# Fitting a helical minibinder to the loops of a YceI protein

A site built largely from loops asks a binder to cover greasy side chains while accommodating the charges and backbone groups scattered among them. The site studied here, on a YceI family protein from Chitinibacter, posed that problem by placing methionine and tryptophan among acidic and hydroxyl-bearing residues. All structures and binding outcomes described here came from calculation, not from experiment.

Target sequence: MLVRATLLATLLMTTLGAHAAQTLVPAKSRLGFTFSQMNTPTEGLFKAYTATVDFDPAKPETAKAQIIVDLNSIDVGGPDGNAEAKKKAWFDVATNPKATFTATSVKALGGGKFETKGTLNIKGITKEVVGQMTAKQQGAELVLEGNVPLLRLNYKLGDGAWADTGTVANEVAVKYKLVLTGKAGK

Starting binder, a 68-residue minibinder: SEEKEEELKELLEAVEMLVKMFLNNLMEGLKEAIKAGSEEKVRNAIIYHTTIFIEMLTRRIERYLRSQ

Predicted structure:
């Protein structure tokens, strides 16, 4: 007597309601940065982070976002650079394993563009950051792409022997793509 | 003194990283120039990255020597 497993591979219940929190699609998302070293543009990525985002492009003032970055997940293109980035002079990951961004305001600039403000904590130092973001709805996915300029020395990233900005520039651009599913709850 | 030995150690660590950055940048530039099949781009990549490395290495060592 065979039990017919009528299979409910269709038991994939979506939890995305009309007012449910948005869900990040990690495989389509990226949290990175660019900087110049020895006059050469270089990219870094963070491979592990959490992103809690509630953003409705029609009501940007209601936006809520918190992003927590595992700094041990940094990838700047090779093991030597990755190890250097984790040292005391840089992120000092042994003492400061996380960086945290919390949005404080989002303002529409027109044309699907937004000004973002928030607090960013790196290495125990909190500063307000201001960036620009675009939002595009692509089917069921909301695609957020943004840029946040920083000055690395304001967070003591690369102080001491690296405080001279002639080798590693002071300017860093945080660049991200966050792909979200679901609909913002308010 | 202990301070001078620590300063030298920091210099040598920075020099090591300058060398590693130079090699990475040169190899990436060469790879792109070779894929383009351009002898001129190969020569220009070598000249560009080598010149910048020499300038930065020299300045870093000179800054250390002036601080002694």
């Amino acid at each position: 007597m065979l039990v017919r497993a009528t299979l409910l591979a269709t038991l994939l219940m979506t939890t995305l309601g009309a007012h449910a929190a948005q869900t990040l699609v990690p495989a389509k998302s990226r949290l990175g940065f660019t900087f110049s070293q020895m006059n050469t543009p270089t990219e870094g990525l963070f491979k592990a982070y959490t992103a809690t985002v509630d953003f409705d492009p029609a009501k940007p003032e209601t936006a809520k976002a918190q992003i927590i970055v595992d700094l041990n997940s940094i990838d700047v293109g090779g093991p030597d650079g990755n190890a250097e980035a984790k040292k005391k002079a840089w992120f000092d990951v042994a003492t400061n394993p996380k960086a945290t961004f919390t949005a404080t305001s989002v303002k529409a600039l027109g044309g699907g563009k937004f000004e973002t403000k928030g607090t960013l904590n790196i290495k125990g130092i909190t500063k307000e950051v201001v960036g620009q973001m675009t939002a595009k709805q692509q089917g069921a996915e909301l695609v957020l792409e943004g840029n946040v300029p920083l000055l690395r020395l304001n967070y003591k990233l690369g102080d001491g022997a690296w405080a001279d900005t002639g080798t590693v520039a002071n300017e860093v651009a945080v660049k991200y793509k966050l792909v979200l599913t679901g609909k913002a709850g308010k | 003194s202990e301070e001078k030995e620590e300063e030298l150690k920091e210099l040598l660590e920075a020099v090591e990283m300058l060398v590693k950055m130079f090699l990475n940048n040169l190899m990436e530039g060469l790879k792109e120039a070779i894929k383009a099949g351009s002898e001129e781009k190969v020569r220009n990549a070598i000249i560009y990255h080598t010149t910048i490395f020499i300038e930065m290495l020299t300045r870093r060592i000179e800054r250390y020597l002036r601080s002694q």

The binder presented two helices. On the first, M17, L18, M21 and F22 lay against a target surface that included M38 and W162, while K20 formed a salt bridge with target D80 and N25 hydrogen-bonded to target Q37 and T40. On the second, I52, F53 and M56 gathered around target M38, Y48 hydrogen-bonded to the backbone of target N39, and R63 paired with target D164. Each variant was made from the current lead, the best design up to that point, and compared with it.

## F53Y

Bearing the F53Y substitution, the binder was predicted to bind the target less strongly. F53, on the second helix, had rested against target M38. Tyrosine adds only a hydroxyl to that ring, yet the variant could not be placed on the target with confidence, so its contacts are unknown. A polar group may be costly in such nonpolar surroundings. The starting design remained the current lead.

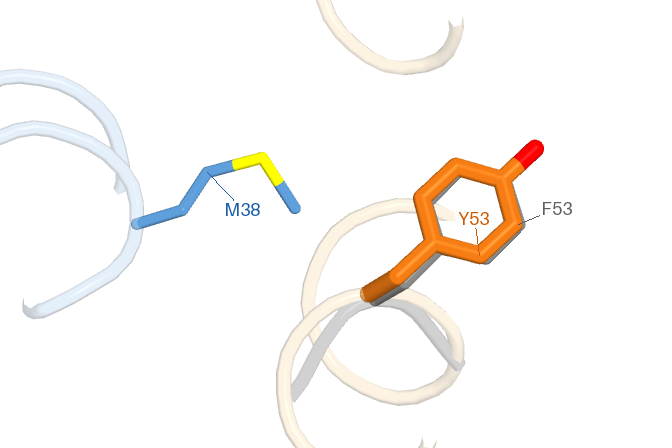
F53Y beside target M38, with the variant overlaid on the earlier design's pose, the old side chain gray, the new one orange and target residues blue. Only one of the repeated predictions is pictured each time, with dashes for its possible hydrogen bonds; only those that persist from model to model count as bonds in the text.

## M21A

M21A left the design a weaker binder in the prediction and was not kept. From the first helix, M21 had touched target Q37, M38 and W162, linking two separate stretches of the target chain. This variant also lacked a reliable bound structure. A methyl group has little of methionine's reach, so the edit probably emptied a central part of the interface.

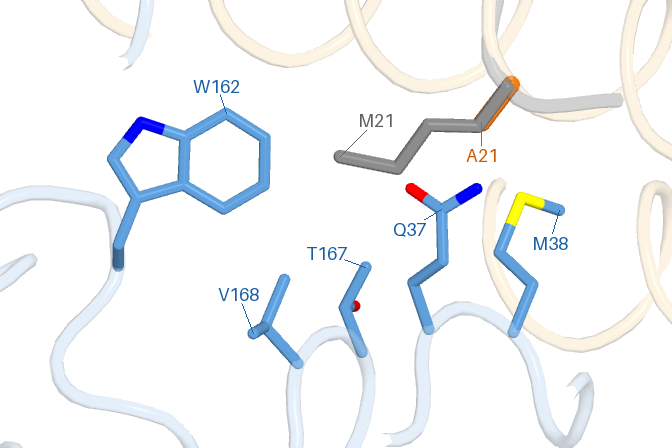
M21A overlaid on the earlier design's pose, with target Q37, M38, W162, T167 and V168.

## M56S

When M56S was assessed, the binder was predicted to outperform the current lead by a wide margin. M56, on the second helix, had lain against target M38 and T167. Serine kept contact with both and added a hydrogen bond to T167.

The surroundings shifted too. Binder R59 came against target D164 and G166, binder L18 exchanged M38 and T167 for W162, and binder F22 drew away from M38. The small hydroxyl-bearing side chain plausibly gave the target's threonine a partner while letting its loop settle closer. This variant became the current lead.

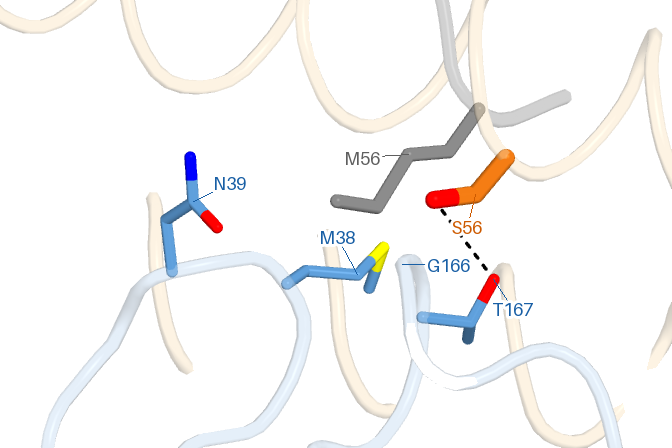
M56S with target M38, N39, G166 and T167.

## H49T

With H49T in place, the binder was expected to bind much less strongly, and the edit was dropped. H49, on the second helix, had only grazed target T40, and threonine made no lasting contact with the target. Elsewhere, binder N25 lost its hydrogen bond to target Q37, and binder S56 lost touch with target M38. The histidine's own contact hardly explains so large an effect. It may have supported neighboring side chains, or the β-branched threonine may have suited the helix poorly.

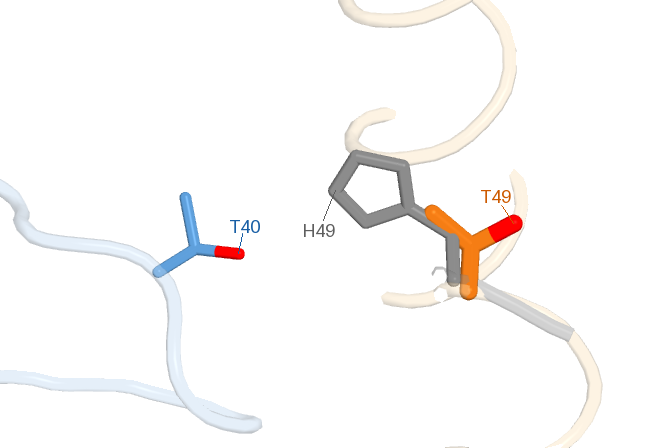
H49T beside target T40.

## R59I

R59I made the design a weaker predicted binder, so the current lead stood. R59, on the second helix, had lain along target D164 and G166, forming a salt bridge with D164 and hydrogen bonds to T167 and the G166 backbone. Isoleucine retained only the contact with D164.

Nearby, binder R60 left target A161 for W162 and T167, binder L18 moved from W162 to M38, and binder S56 parted from M38. A branched hydrocarbon was probably a poor match for this polar stretch of loop.

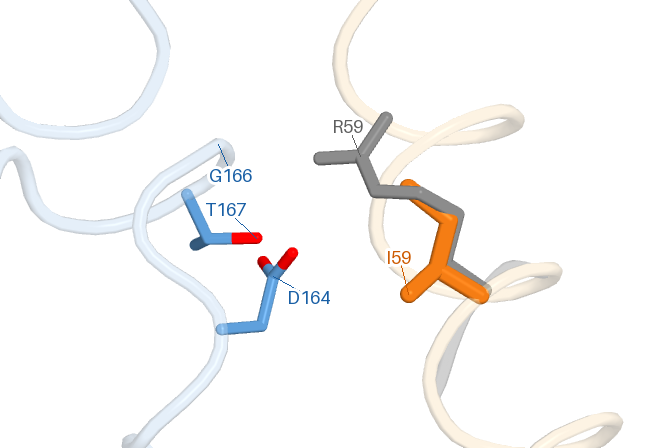
R59I with target D164, G166 and T167.

## L11H

On assessment of L11H, the binder outperformed the current lead in predicted binding. Neither leucine nor histidine at this first-helix position made a persistent contact with the target. The accompanying change was that binder L18 shifted from target W162 to M38. The contacts do not explain the gain, which may have come indirectly through the binder's own structure. L11H was carried forward with M56S.

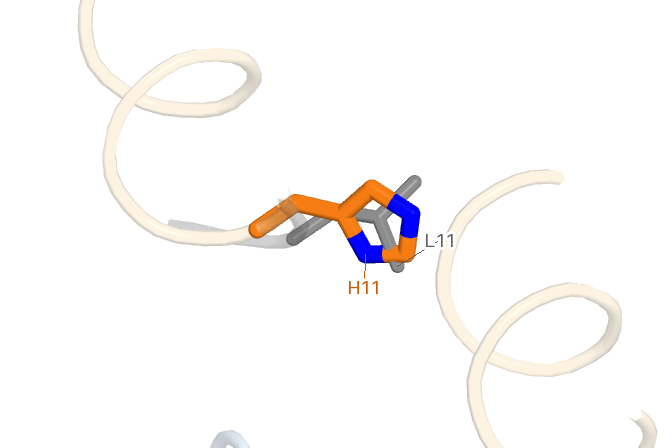
L11H, with no target residue near enough to be drawn.

## F22V

Carrying F22V, the binder was computed to bind far less strongly. F22, on the first helix, now only brushed target M38. Valine made a firmer contact with that methionine, but binder S56 lost its own. Gaining a direct contact was therefore no guarantee of improvement. The large ring may have helped to hold the two helices in position, a task for which valine is small. Phenylalanine was retained.

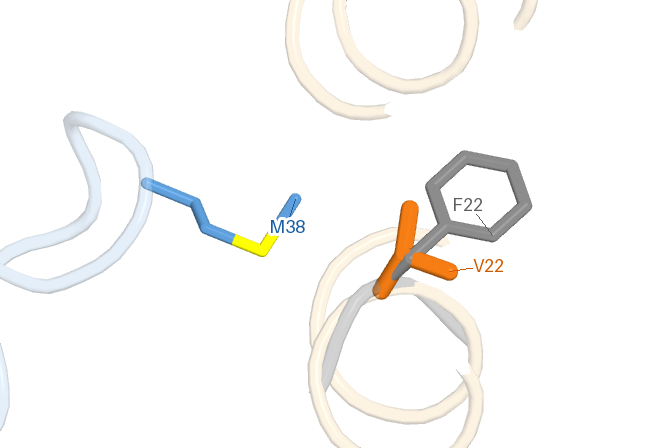
F22V beside target M38.

## R59K

R59K left the design a weaker binder by prediction and was set aside. Lysine preserved the positive charge, but it scarcely reached target D164 and reproduced neither arginine's salt bridge nor its hydrogen bond to the G166 backbone. Binder S56 also lost its contact and hydrogen bond with target T167, and binder F53 separated from target M38. Positive charge alone was evidently insufficient, and the shape of the polar group may have mattered more.

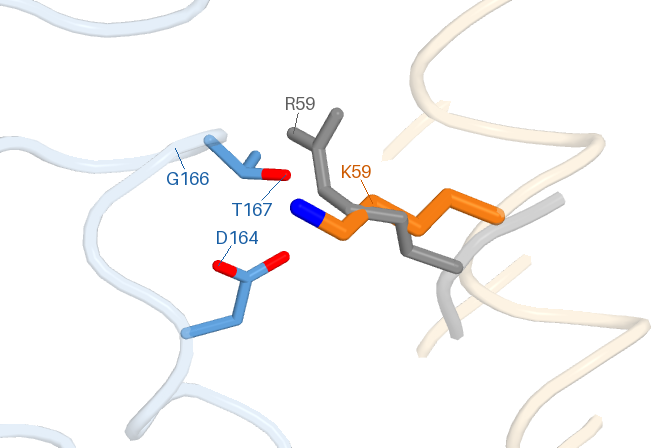
R59K with target D164, G166 and T167.

## R60M

With R60M assessed, the binder was predicted to surpass the current lead. R60, on the second helix, had hydrogen-bonded to the backbone of target A161 and leaned against W162. Methionine gave up the hydrogen bond but stayed on the tryptophan, and binder L18 regained its contact with that ring. A flexible, uncharged side chain suits an indole face, and nonpolar cover here was apparently worth more than the lost bond. R60M joined M56S and L11H in the current lead.

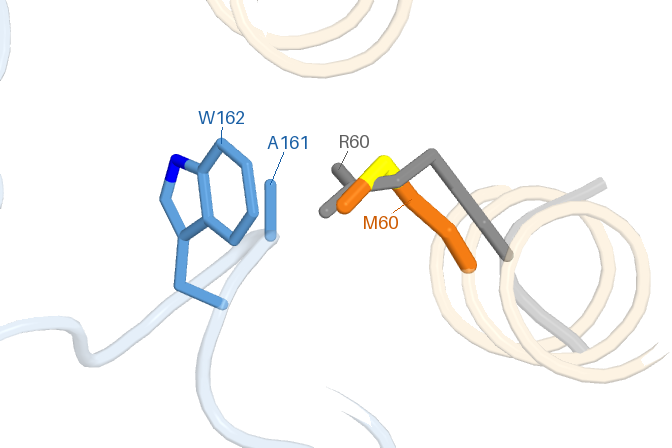
R60M with target A161 and W162.

## N25I

Bearing N25I, the binder was expected to hold the target less tightly. The amide of N25, on the first helix, had hydrogen-bonded to Q37 and T40, both in target strands. Isoleucine touched T40 and M38 but could form neither bond, and the salt bridge between binder E13 and target K87 also disappeared. The added nonpolar contact seemingly did not compensate for depriving polar groups of their partner. Asparagine stayed.

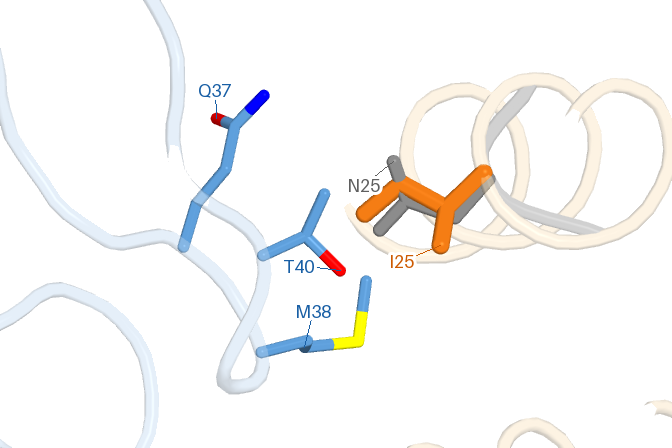
N25I with target Q37, M38 and T40.

## R59Y

R59Y left the design a much weaker binder in the model and was rejected. Tyrosine lay against target D164 but lost arginine's salt bridge and its hydrogen bonds to G166 and T167. Binder R63 picked up a contact with target G160. Although tyrosine can donate a hydrogen bond, its broad, rigid ring probably fitted this part of the loop badly.

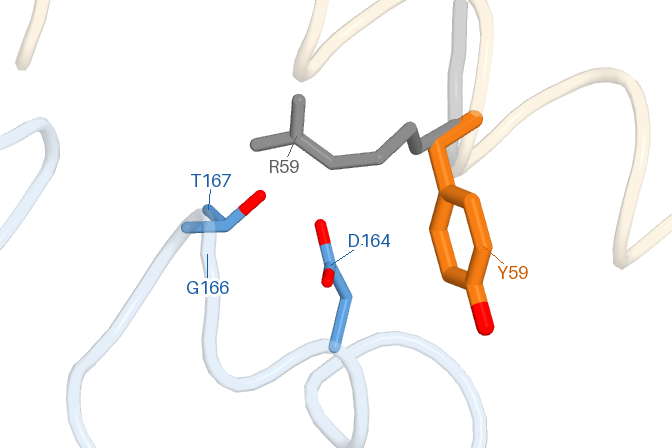
R59Y with target D164, G166 and T167.

## A14F

Once A14F was assessed, the binder fell short of the current lead in predicted binding. A14, on the first helix, had sat against target W162, and phenylalanine touched both W162 and A161. Binder R63 gained contacts with target G160 and A161, and binder Y48 formed a hydrogen bond to the target N39 backbone.

However, binder L18 lost W162, S56 lost M38, and E13 lost its salt bridge to K87. The larger ring appeared to rearrange an existing fit at a net cost, so alanine was kept.

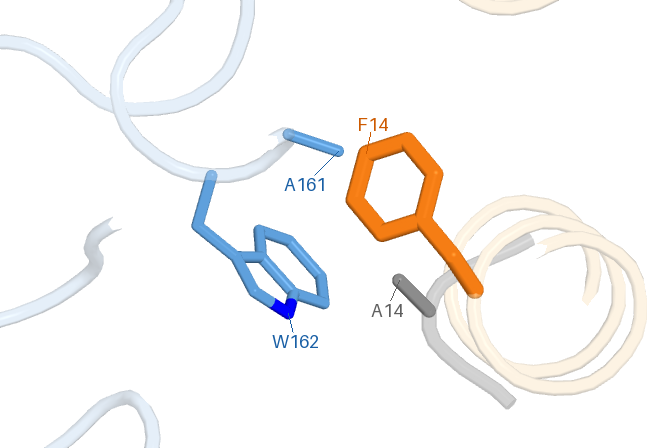
A14F with target A161 and W162.

## S56F

With the S56F substitution, the binder was predicted to bind far less strongly. Phenylalanine touched target M38, G166 and T167 but could not supply serine's hydrogen bond to T167. Binder R59 lost its close fit against D164 and its bond to the G166 backbone, while binder L18 left W162. As with the original methionine, a large nonpolar side chain here probably held the loop away from its other partners. Serine remained.

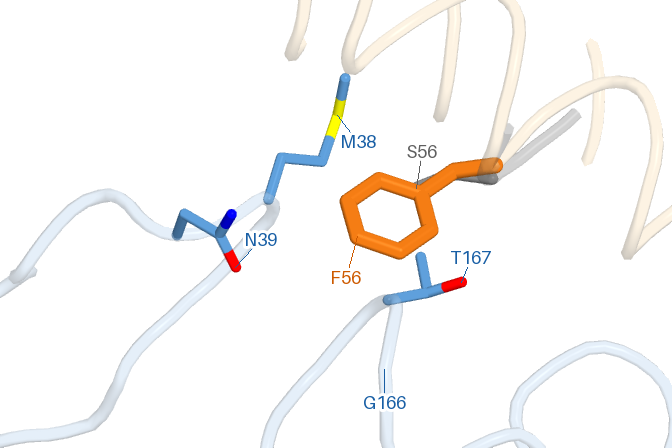
S56F with target M38, N39, G166 and T167.

## R59E

R59E left the design about as good a binder as before, by prediction. Glutamate stayed against target D164, placing like charges close together, and lost arginine's salt bridge and hydrogen bonds. Binder R63 moved against D164 and may have offset the repulsion, but the contacts do not fully explain why glutamate was tolerated when lysine, isoleucine and tyrosine were not. The result argued against the salt bridge at position 59 being essential. With no gain, the current lead kept arginine.

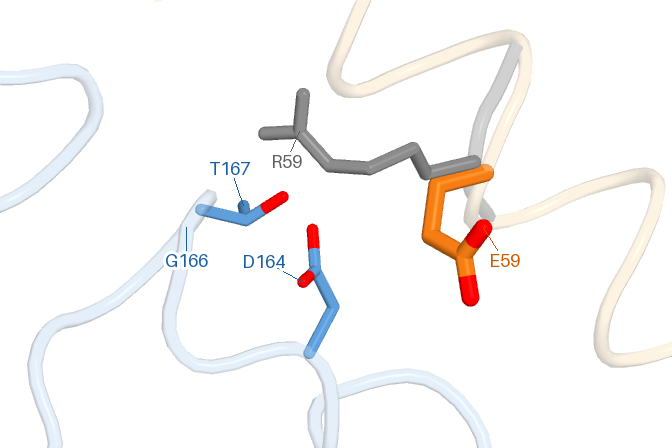
R59E with target D164, G166 and T167.

## E28K

Assessed with E28K, the binder was expected to perform much like the current lead. Neither glutamate nor lysine at this first-helix position engaged the target steadily, which probably explains why reversing the charge mattered so little. The edit was not adopted.

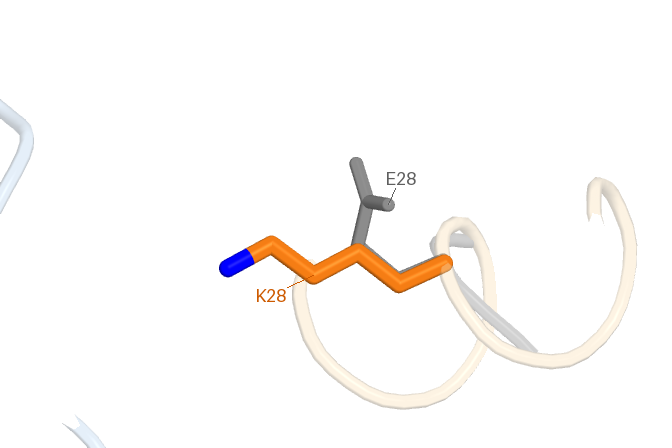
E28K, with no target residue close enough to be shown.

## L18I

Bearing L18I, the binder was computed to bind less strongly, and leucine was retained. L18, on the first helix, had spanned target M38 and W162, whereas isoleucine reached only W162. Binder F53 also lost M38, and binder R59 lost its hydrogen bond to target T167. The two isomers are similarly hydrophobic, so the cost likely arose from shape, since isoleucine branches closer to the backbone.

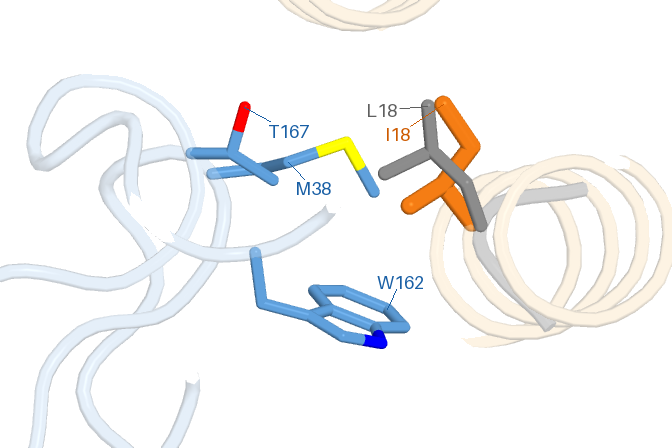
L18I with target M38, W162 and T167.

## What this target asks of a binder

The best design combined L11H, M56S and R60M. It was predicted to bind far better than the starting design, and its interface was modelled with confidence.

Final binder: SEEKEEELKEHLEAVEMLVKMFLNNLMEGLKEAIKAGSEEKVRNAIIYHTTIFIESLTRMIERYLRSQ

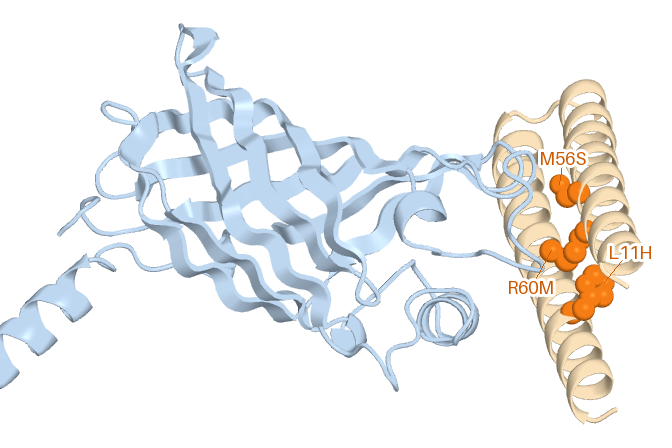
The final complex, with the target pale blue, the binder pale orange and the side chains that differ from the start as orange spheres.

The predictions favored closely fitted nonpolar cover for target M38 and W162. Binder L18 and M21 spanned both, I52 and F53 met M38, and A14, M17 and M60 met W162. Shape counted, with alanine preferred to phenylalanine at 14, leucine to isoleucine at 18, methionine to alanine at 21, and phenylalanine to tyrosine at 53.

Around that core, they favored compact hydrogen-bonding side chains, with S56 for target T167 and N25 for target Q37 and T40. Arginine at 59 engaged the D164 loop, although glutamate did about as well. The salt bridges from binder E13 and K20 to target K87 and D80 were present but never tested by editing those residues.

The predictions disfavored nonpolar bulk at 56, isoleucine at 25, and isoleucine, lysine or tyrosine at 59. They also favored keeping F22 and H49 and placing histidine at 11, even though these residues made little or no direct contact with the target.